# Mutational analysis of a minibinder against a CopY family regulator

A surface that mixes leucines and phenylalanines with glutamates, arginines and histidines poses a double problem: a binder must cover the nonpolar patches while accommodating the polar groups among them. Here that surface belonged to a CopY family transcriptional regulator from unclassified Chloroflexota. Every structure and binding outcome below was computed, not measured.

Target sequence: MAEPSIRRLRRLGPDEKFLGPLESAVMDRLWKRGQATVREIVDDLGKTRSLAYTTVMTIMTRLHTKGLLQRDRDGKTYVYRPAFTQAQHRERLSRELVRGLVSEFGDVALAHFAAELEGVDAGHRAALRRIAANEGGRAAR

Starting 69-residue binder: DFFFFFFFDDDDDDDDDDDAFGGGNNPYNRLYYASRSLRRVRRSPGRSPEAERFAIKLFIKALIAFLAQ

Co-folded model of the target and the binder:
């Protein structure tokens, strides 16, 4: 189980990059509910599509291993809850992605990123610029 | 440092999952698919710098749209 502190903010593990559409749907339900068992998620998502219990259980176990869910045992079953709010997850993913772009592509990526930022709010822009400047300042620009 | 995490470690995700749950056109799905497209360009033999720059720009647009929601 990953530490929830600086390592979760600075570096997500390899499994924490992106959620596939089903993983994203599971997280959306958990963010809306606050917490859920596997059965509850199966029932929620199964209203529009047939989903096997073991499929959803595997997804929720992987999300727990990725550090996106916490769980507590309540009797014979686990109750899962998000480790981060949806906004926090969005911010963490965005930081990871910007950091990777700057680390891999340097100031070219940063320049494109800055040019495209004109349409986002100042808080998000400032946070993204700090992440990019921290990584891109070491690249060639 | 983070190159490996963004471009080579996404092997466990299914390709065409249930986008009906995520709303099809939502910014997260756009970002997910833009990330996959960039990964494919990066893995292609004889990678074109121009193709990479275009894929990066599309990914950045998707990322900004994701942040703006």
């Amino acid at each position: 189980m990953a530490e929830p502190s600086i390592r979760r903010l600075r570096r997500l593990g390899p499994d924490e990059k992106f959620l596939g559409p089903l993983e994203s749907a599971v997280m959306d339900r958990l963010w809306k509910r606050g917490q859920a068992t596997v059965r509850e998620i199966v029932d929620d998502l199964g209203k529009t599509r047939s989903l096997a219990y073991t499929t959803v259980m595997t997804i929720m176990t992987r999300l727990h291993t990725k550090g996106l869910l916490q769980r507590d045992r309540d009797g014979k079953t686990y109750v899962y809850r998000p480790a981060f709010t949806q906004a926090q997850h969005r911010e963490r993913l965005s930081r990871e992605l910007v950091r990777g772009l700057v680390s891999e592509f340097g100031d070219v990526a940063l320049a494109h990123f800055a040019a495209e930022l004109e349409g986002v709010d100042a808080g998000h822009r400032a946070a993204l610029r700090r992440i990019a400047a921290n990584e891109g300042g070491r690249a060639a620009r | 440092d983070f190159f490996f995490f963004f471009f080579f470690d996404d092997d466990d995700d299914d390709d065409d999952d249930d986008d009906a749950f995520g709303g099809g056109n939502n910014p997260y799905n756009r970002l997910y698919y833009a990330s996959r497209s960039l990964r494919r360009v990066r893995r292609s033999p004889g990678r074109s710098p121009e193709a990479e720059r275009f894929a990066i720009k599309l990914f950045i647009k998707a990322l900004i749209a994701f942040l703006a929601q």

Each variant was compared with its parent, the best design up to that point. Binder residues are identified by position, while labels such as L93 denote target residues.

## Helices 3 and 4 and the nonpolar surface

The starting design had no reliably modelled placement, and thus no defined contacts. Variant 1 changed D to N at position 18 and F to Y at position 66. Computed binding went up, making this the parent. The tyrosine, in helix 4, lay against R90 and L93, while the asparagine made no lasting contact. Neither mutation was tested alone.

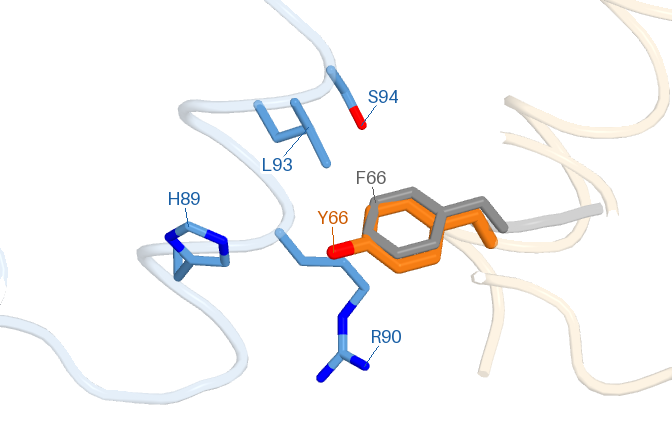
F to Y at position 66 near R90 and L93, with the old side chain gray, the new one orange and target residues blue. Each close-up shows one of several predicted models, with close polar atoms joined by dashes; the text goes by what most predictions agree on, which may be fewer bonds.

Variant 2 changed I to K at position 60, which contacted L101, H112, F113 and E116, and Y to F at position 66, beside R90 and L93. It underperformed badly in silico and lost its defined placement. Forcing a charge against nonpolar residues at position 60 was the likelier cause.

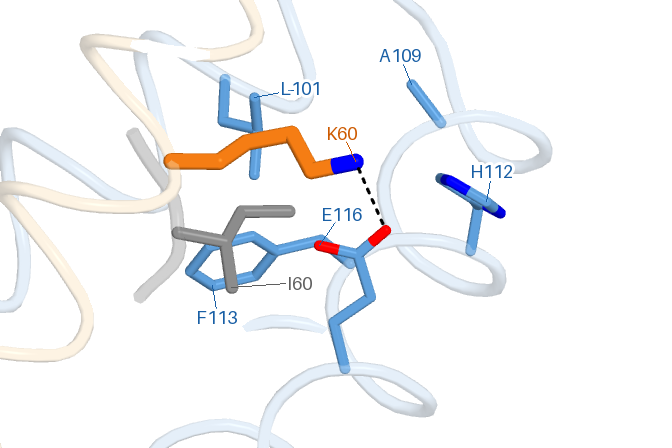
I to K at position 60, with L101, H112 and F113.

Variant 3 changed Y to F at position 28, in helix 3, and K to E at position 61. The tyrosine had touched F18 and L93 and hydrogen-bonded to the L19 backbone; the lysine had rested on E116. The pair was predicted to impair binding severely, leaving no reliable complex. Repulsion from E116 was plausible, perhaps compounded by the missing hydroxyl.

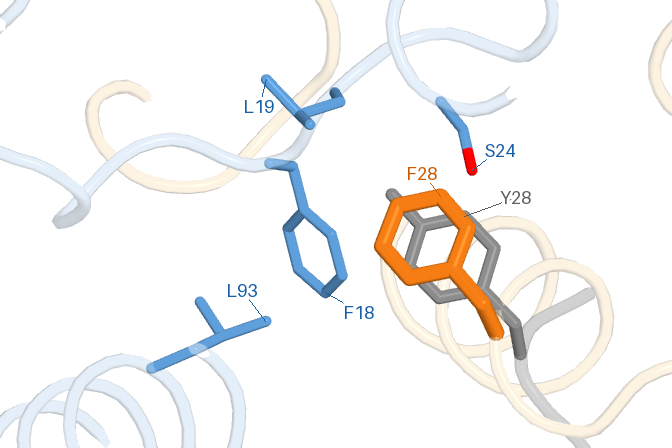
Y to F at position 28, with F18, L19 and L93.

Variant 4 combined Y to F at position 66, beside R90 and L93, with L to I at position 67, beside S94 and L128. Computed binding was essentially unchanged, and the parent stayed. The phenylalanine kept both neighbors and the isoleucine also reached I131, suggesting that the hydroxyl at position 66 was dispensable here.

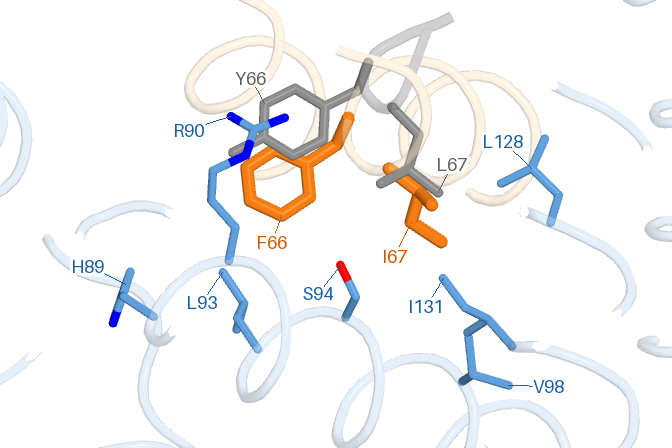
L to I at position 67 and Y to F at position 66, with R90, L93 and I131.

## Helix 4 around F105 and H112

Variant 5 changed I to W at position 56, which touched L101, F105 and H112, and Y to W at position 66, on R90 and L93. It was inferior by the score. Both tryptophans kept those partners and the second hydrogen-bonded to S94, but the binder moved, losing contacts from helix 3 to F105 and E104. The added bulk may have displaced it.

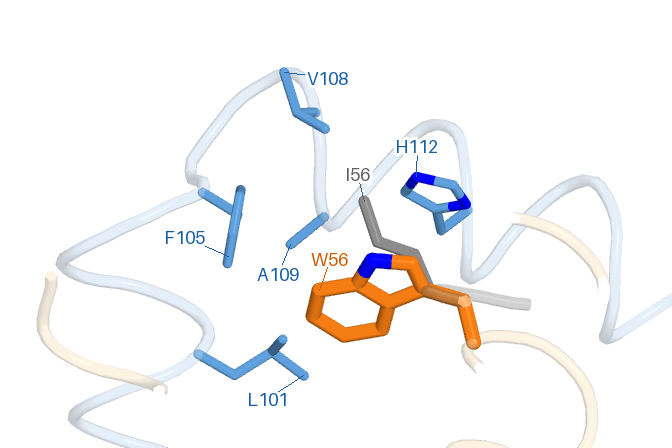
I to W at position 56, with L101, F105 and H112.

Variant 6 changed I to F at position 56, in the same pocket, and K to Y at position 57, which grazed E116. Computed binding went down. The tyrosine found no stable partner, and positions 56 and 60 both lost H112, again suggesting a poor fit for a ring at position 56.

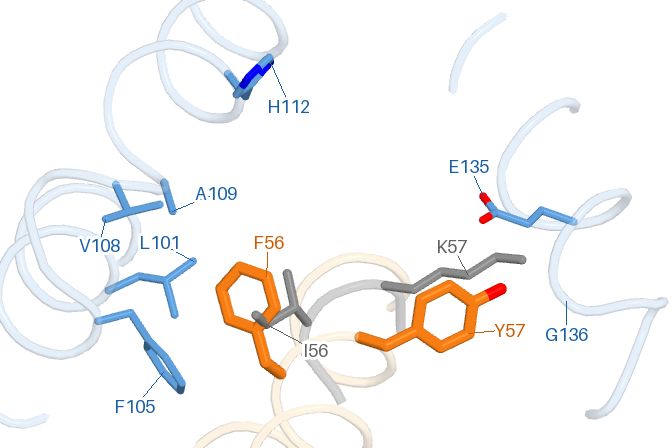
I to F at position 56 and K to Y at position 57, with F105 and H112.

Variant 7 changed I to L at position 56 (on L101, F105 and H112), K to R at position 57 (grazing E116) and L to I at position 67 (on S94 and L128). It outperformed the parent by a wide margin in silico and replaced it. The leucine retained F105 and H112, the isoleucine retained S94, and position 60 reached A109. The arginine lay against H112 and formed a salt bridge with E116, a plausible though unisolated contribution.

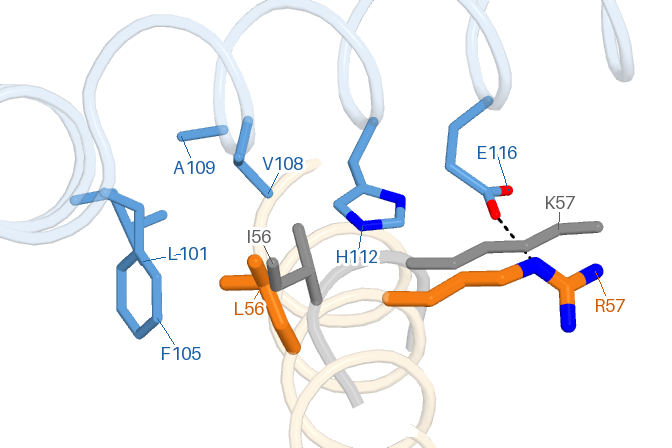
I to L at position 56 and K to R at position 57, with F105, H112 and E116.

Variant 8 changed N to D at position 29, which had no stable partner, and R to D at position 53, which brushed H112. The pair was computed to be favorable and was carried forward. Position 29 remained unengaged, whereas the aspartate at position 53 hydrogen-bonded to H112, the likelier source of the gain. The salt bridge from position 57 did not persist.

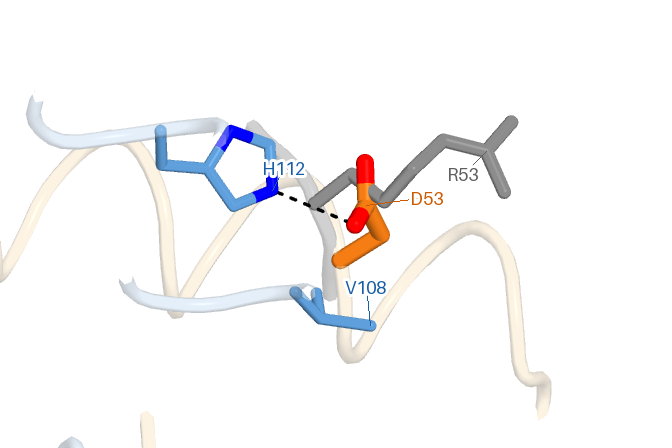
R to D at position 53, with V108 and H112.

Variant 9 changed D to R at position 53 and R to K at position 57, both partners of H112. Computed binding fell. The lysine still touched the histidine, but the hydrogen bond disappeared, supporting a role for an acceptor at position 53.

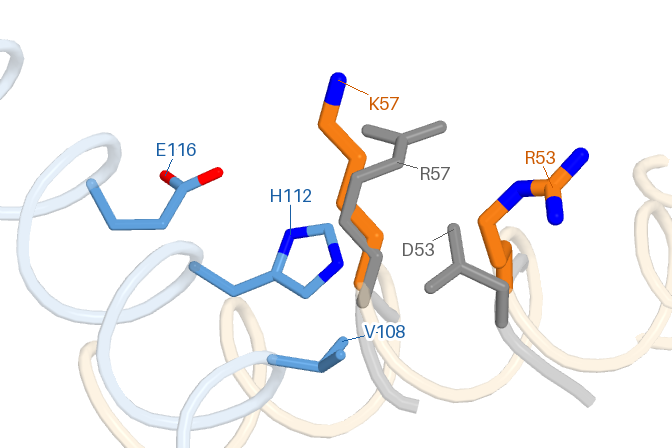
D to R at position 53 and R to K at position 57, with H112 and E116.

## The surface around F18

Variant 10 changed Y to Q at position 28 (on F18, L19 and L93), F to A at position 59 (on L97 and L101) and K to R at position 61 (on E116). It was level with the parent by the score and was not kept. The glutamine touched S24 and the alanine disengaged. A salt bridge from the arginine to E116, and position 4 moving onto L97 and L101, may have compensated.

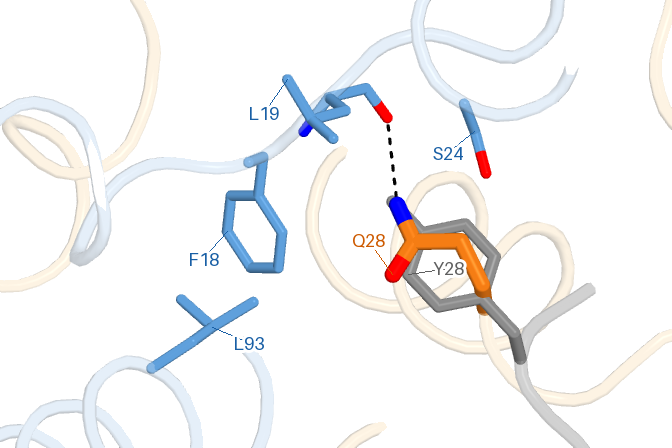
Y to Q at position 28, with F18, L19 and S24.

Variant 11 changed A to E at position 20 (on R49), Y to Q at position 28 (on F18, L19 and L93) and S to L at position 35 (on F18). These mutations were predicted to impair binding. The glutamine kept F18 and the L19 hydrogen bond, the leucine kept F18, and position 20 made a backbone hydrogen bond to R49. However, helix 4 lost V98, L93 and H124, and the aspartate at position 1 approached E104, so the overall shift was possibly responsible.

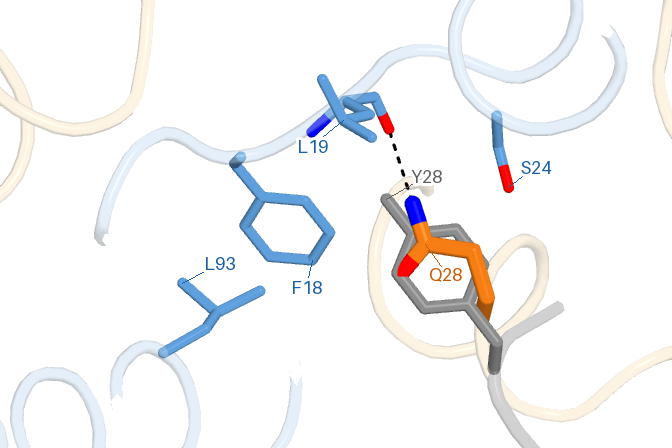
Y to Q at position 28, with F18, L19 and L93.

Variant 12 changed F to L at position 7, which touched F18 and L97, and D to Q at position 11, which had no stable partner. Computed binding hardly moved, and the parent stood. Neither new residue engaged the target, although a salt bridge from position 19 to R49 may have offset the loss.

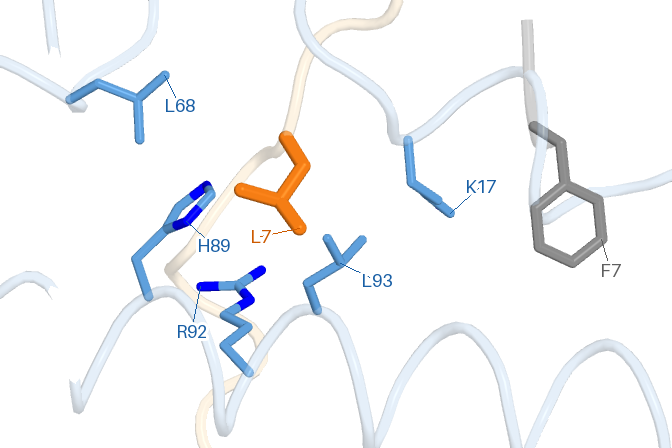
F to L at position 7, with K17 and L93, the old binder overlaid on the new pose.

Variant 13 changed F to D at position 5 (on I6), Y to N at position 28 (on F18, L19 and L93) and A to L at position 68 (on H124). It matched the parent in silico without replacing it. The aspartate disengaged, the asparagine hydrogen-bonded to L19 and S24, and the leucine reached L128, apparently an even trade.

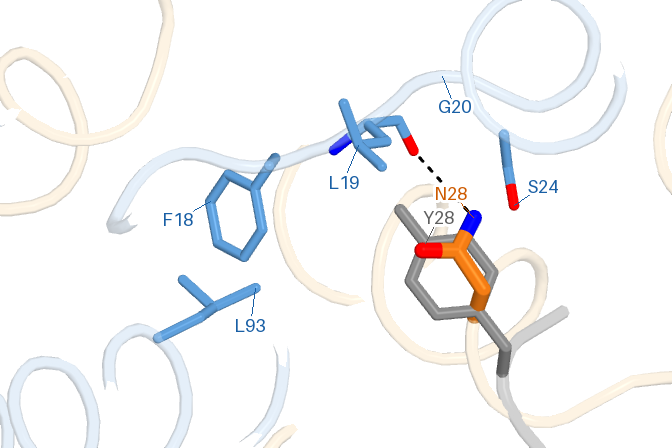
Y to N at position 28, with L19 and S24.

Variant 14 changed D to W at position 19, previously unengaged, and Y to L at position 28, on F18, L19 and L93. The combination was computed to be unfavorable. The tryptophan spread over P21, L22, A25, R49 and L51, but the leucine only grazed S24 and L93. Losing the tyrosine's contacts may have outweighed that new packing.

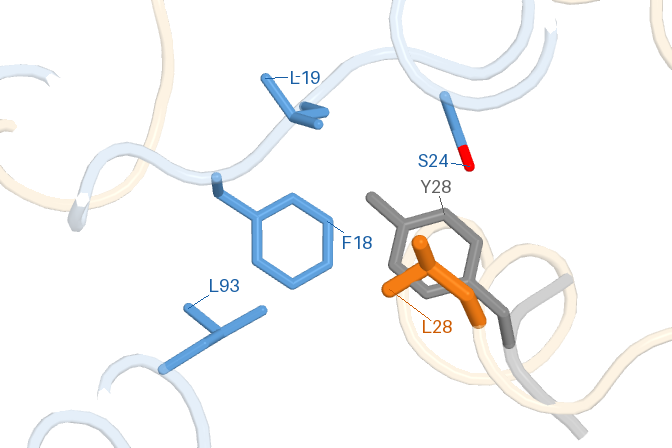
Y to L at position 28, with F18, S24 and L93.

## Helix 4 and the patch around P21

Variant 15 changed R to K at position 57 (on H112), Y to F at position 66 (on R90 and L93) and I to L at position 67 (by then on S94, L128 and I131). It underperformed in silico. The lysine and phenylalanine kept their partners, but the leucine retained only S94, and position 28 lost F18 and L19. Looser packing in both regions was a possible cause.

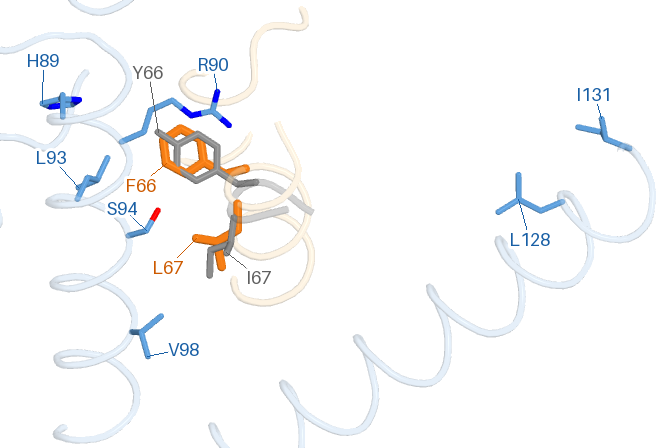
I to L at position 67 and Y to F at position 66, with R90, S94 and L128.

Variant 16 changed F to V at position 5, on I6, and F to Y at position 21, in helix 2, on P21, L22, A25 and L51. Predicted binding held steady, and the parent was retained. The valine grazed K17 and the tyrosine met P21, L22 and R49, suggesting a tolerant patch.

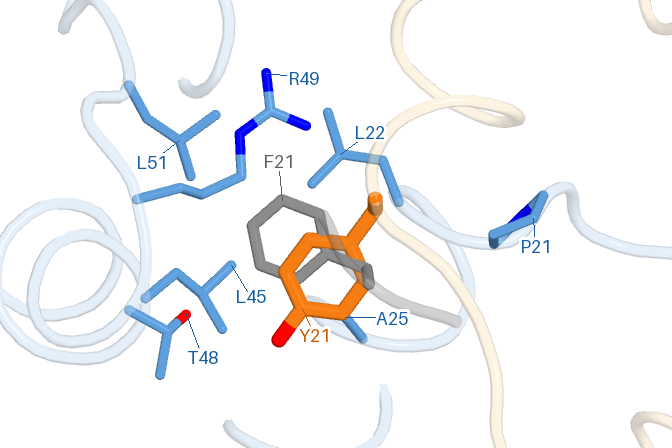
F to Y at position 21, with P21, L22 and R49.

Variant 17 changed F to Y at position 2 (unengaged), F to Y at position 21 (on the P21 patch) and Y to F at position 33 (grazing P21). The score did not separate it from the parent, which stayed. Positions 2 and 33 made no stable contact and position 21 only brushed P21 and R49. A salt bridge from position 19 to R49 perhaps compensated.

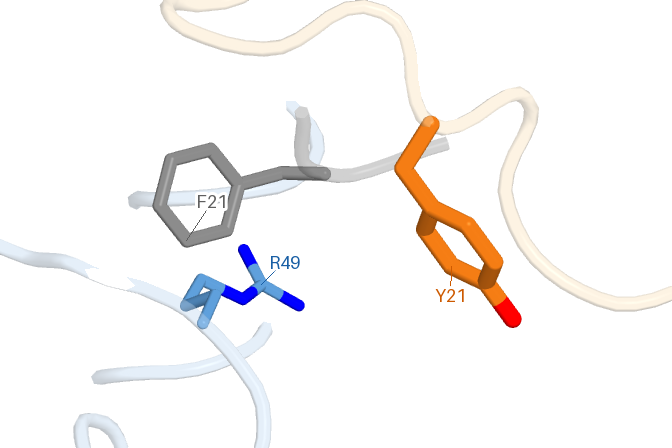
F to Y at position 21, with R49, the old binder overlaid on the new pose.

Variant 18 changed I to M at position 60 (on L101, A109, H112 and F113) and I to F at position 64 (on F113, E116 and L128). Computed binding dropped sharply. Most contacts survived, though position 60 lost A109 and position 61 lost E116. These small losses did not readily explain the drop; a poor match in shape may have contributed.

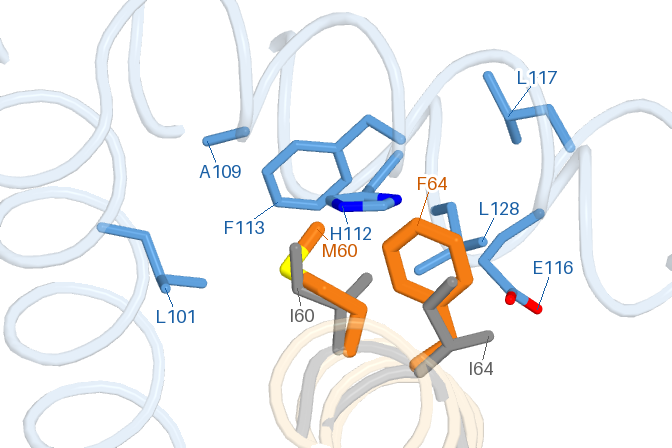
I to M at position 60 and I to F at position 64, with A109, F113 and L128.

## What the target wants from a binder

The best design was variant 8, which carried the mutations of variants 1, 7 and 8. It was far superior to the start by the score and had a confidently predicted interface.

Final sequence: DFFFFFFFDDDDDDDDDNDAFGGGNNPYDRLYYASRSLRRVRRSPGRSPEAEDFALRLFIKALIAYIAQ

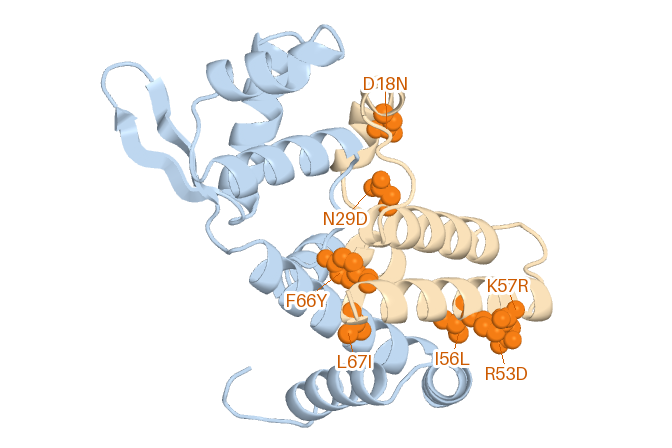
The final complex, with the target pale blue, the binder pale orange and side chains that differ from the start as orange spheres.

Helix 4 carried much of the interface. The predictions favored branched aliphatic residues there: leucine at position 56 against F105 and H112, and isoleucines at positions 60, 64 and 67 along L101, F113 and L128. They also favored aspartate at position 53 and arginine at position 57 beside H112, a positive charge at position 61 near E116, and tyrosine or phenylalanine at position 66 over R90 and L93.

In helix 3, tyrosine at position 28 combined packing on F18 and L93 with a hydrogen bond to L19, although some variants with amides there kept pace. Positions 5, 7 and 21 appeared tolerant.

Because mutations always came in groups, individual effects remained inferences. On that basis, the predictions argued against aromatic bulk at positions 56 and 64, lysine or methionine at position 60, glutamate at position 61, and phenylalanine or leucine at position 28.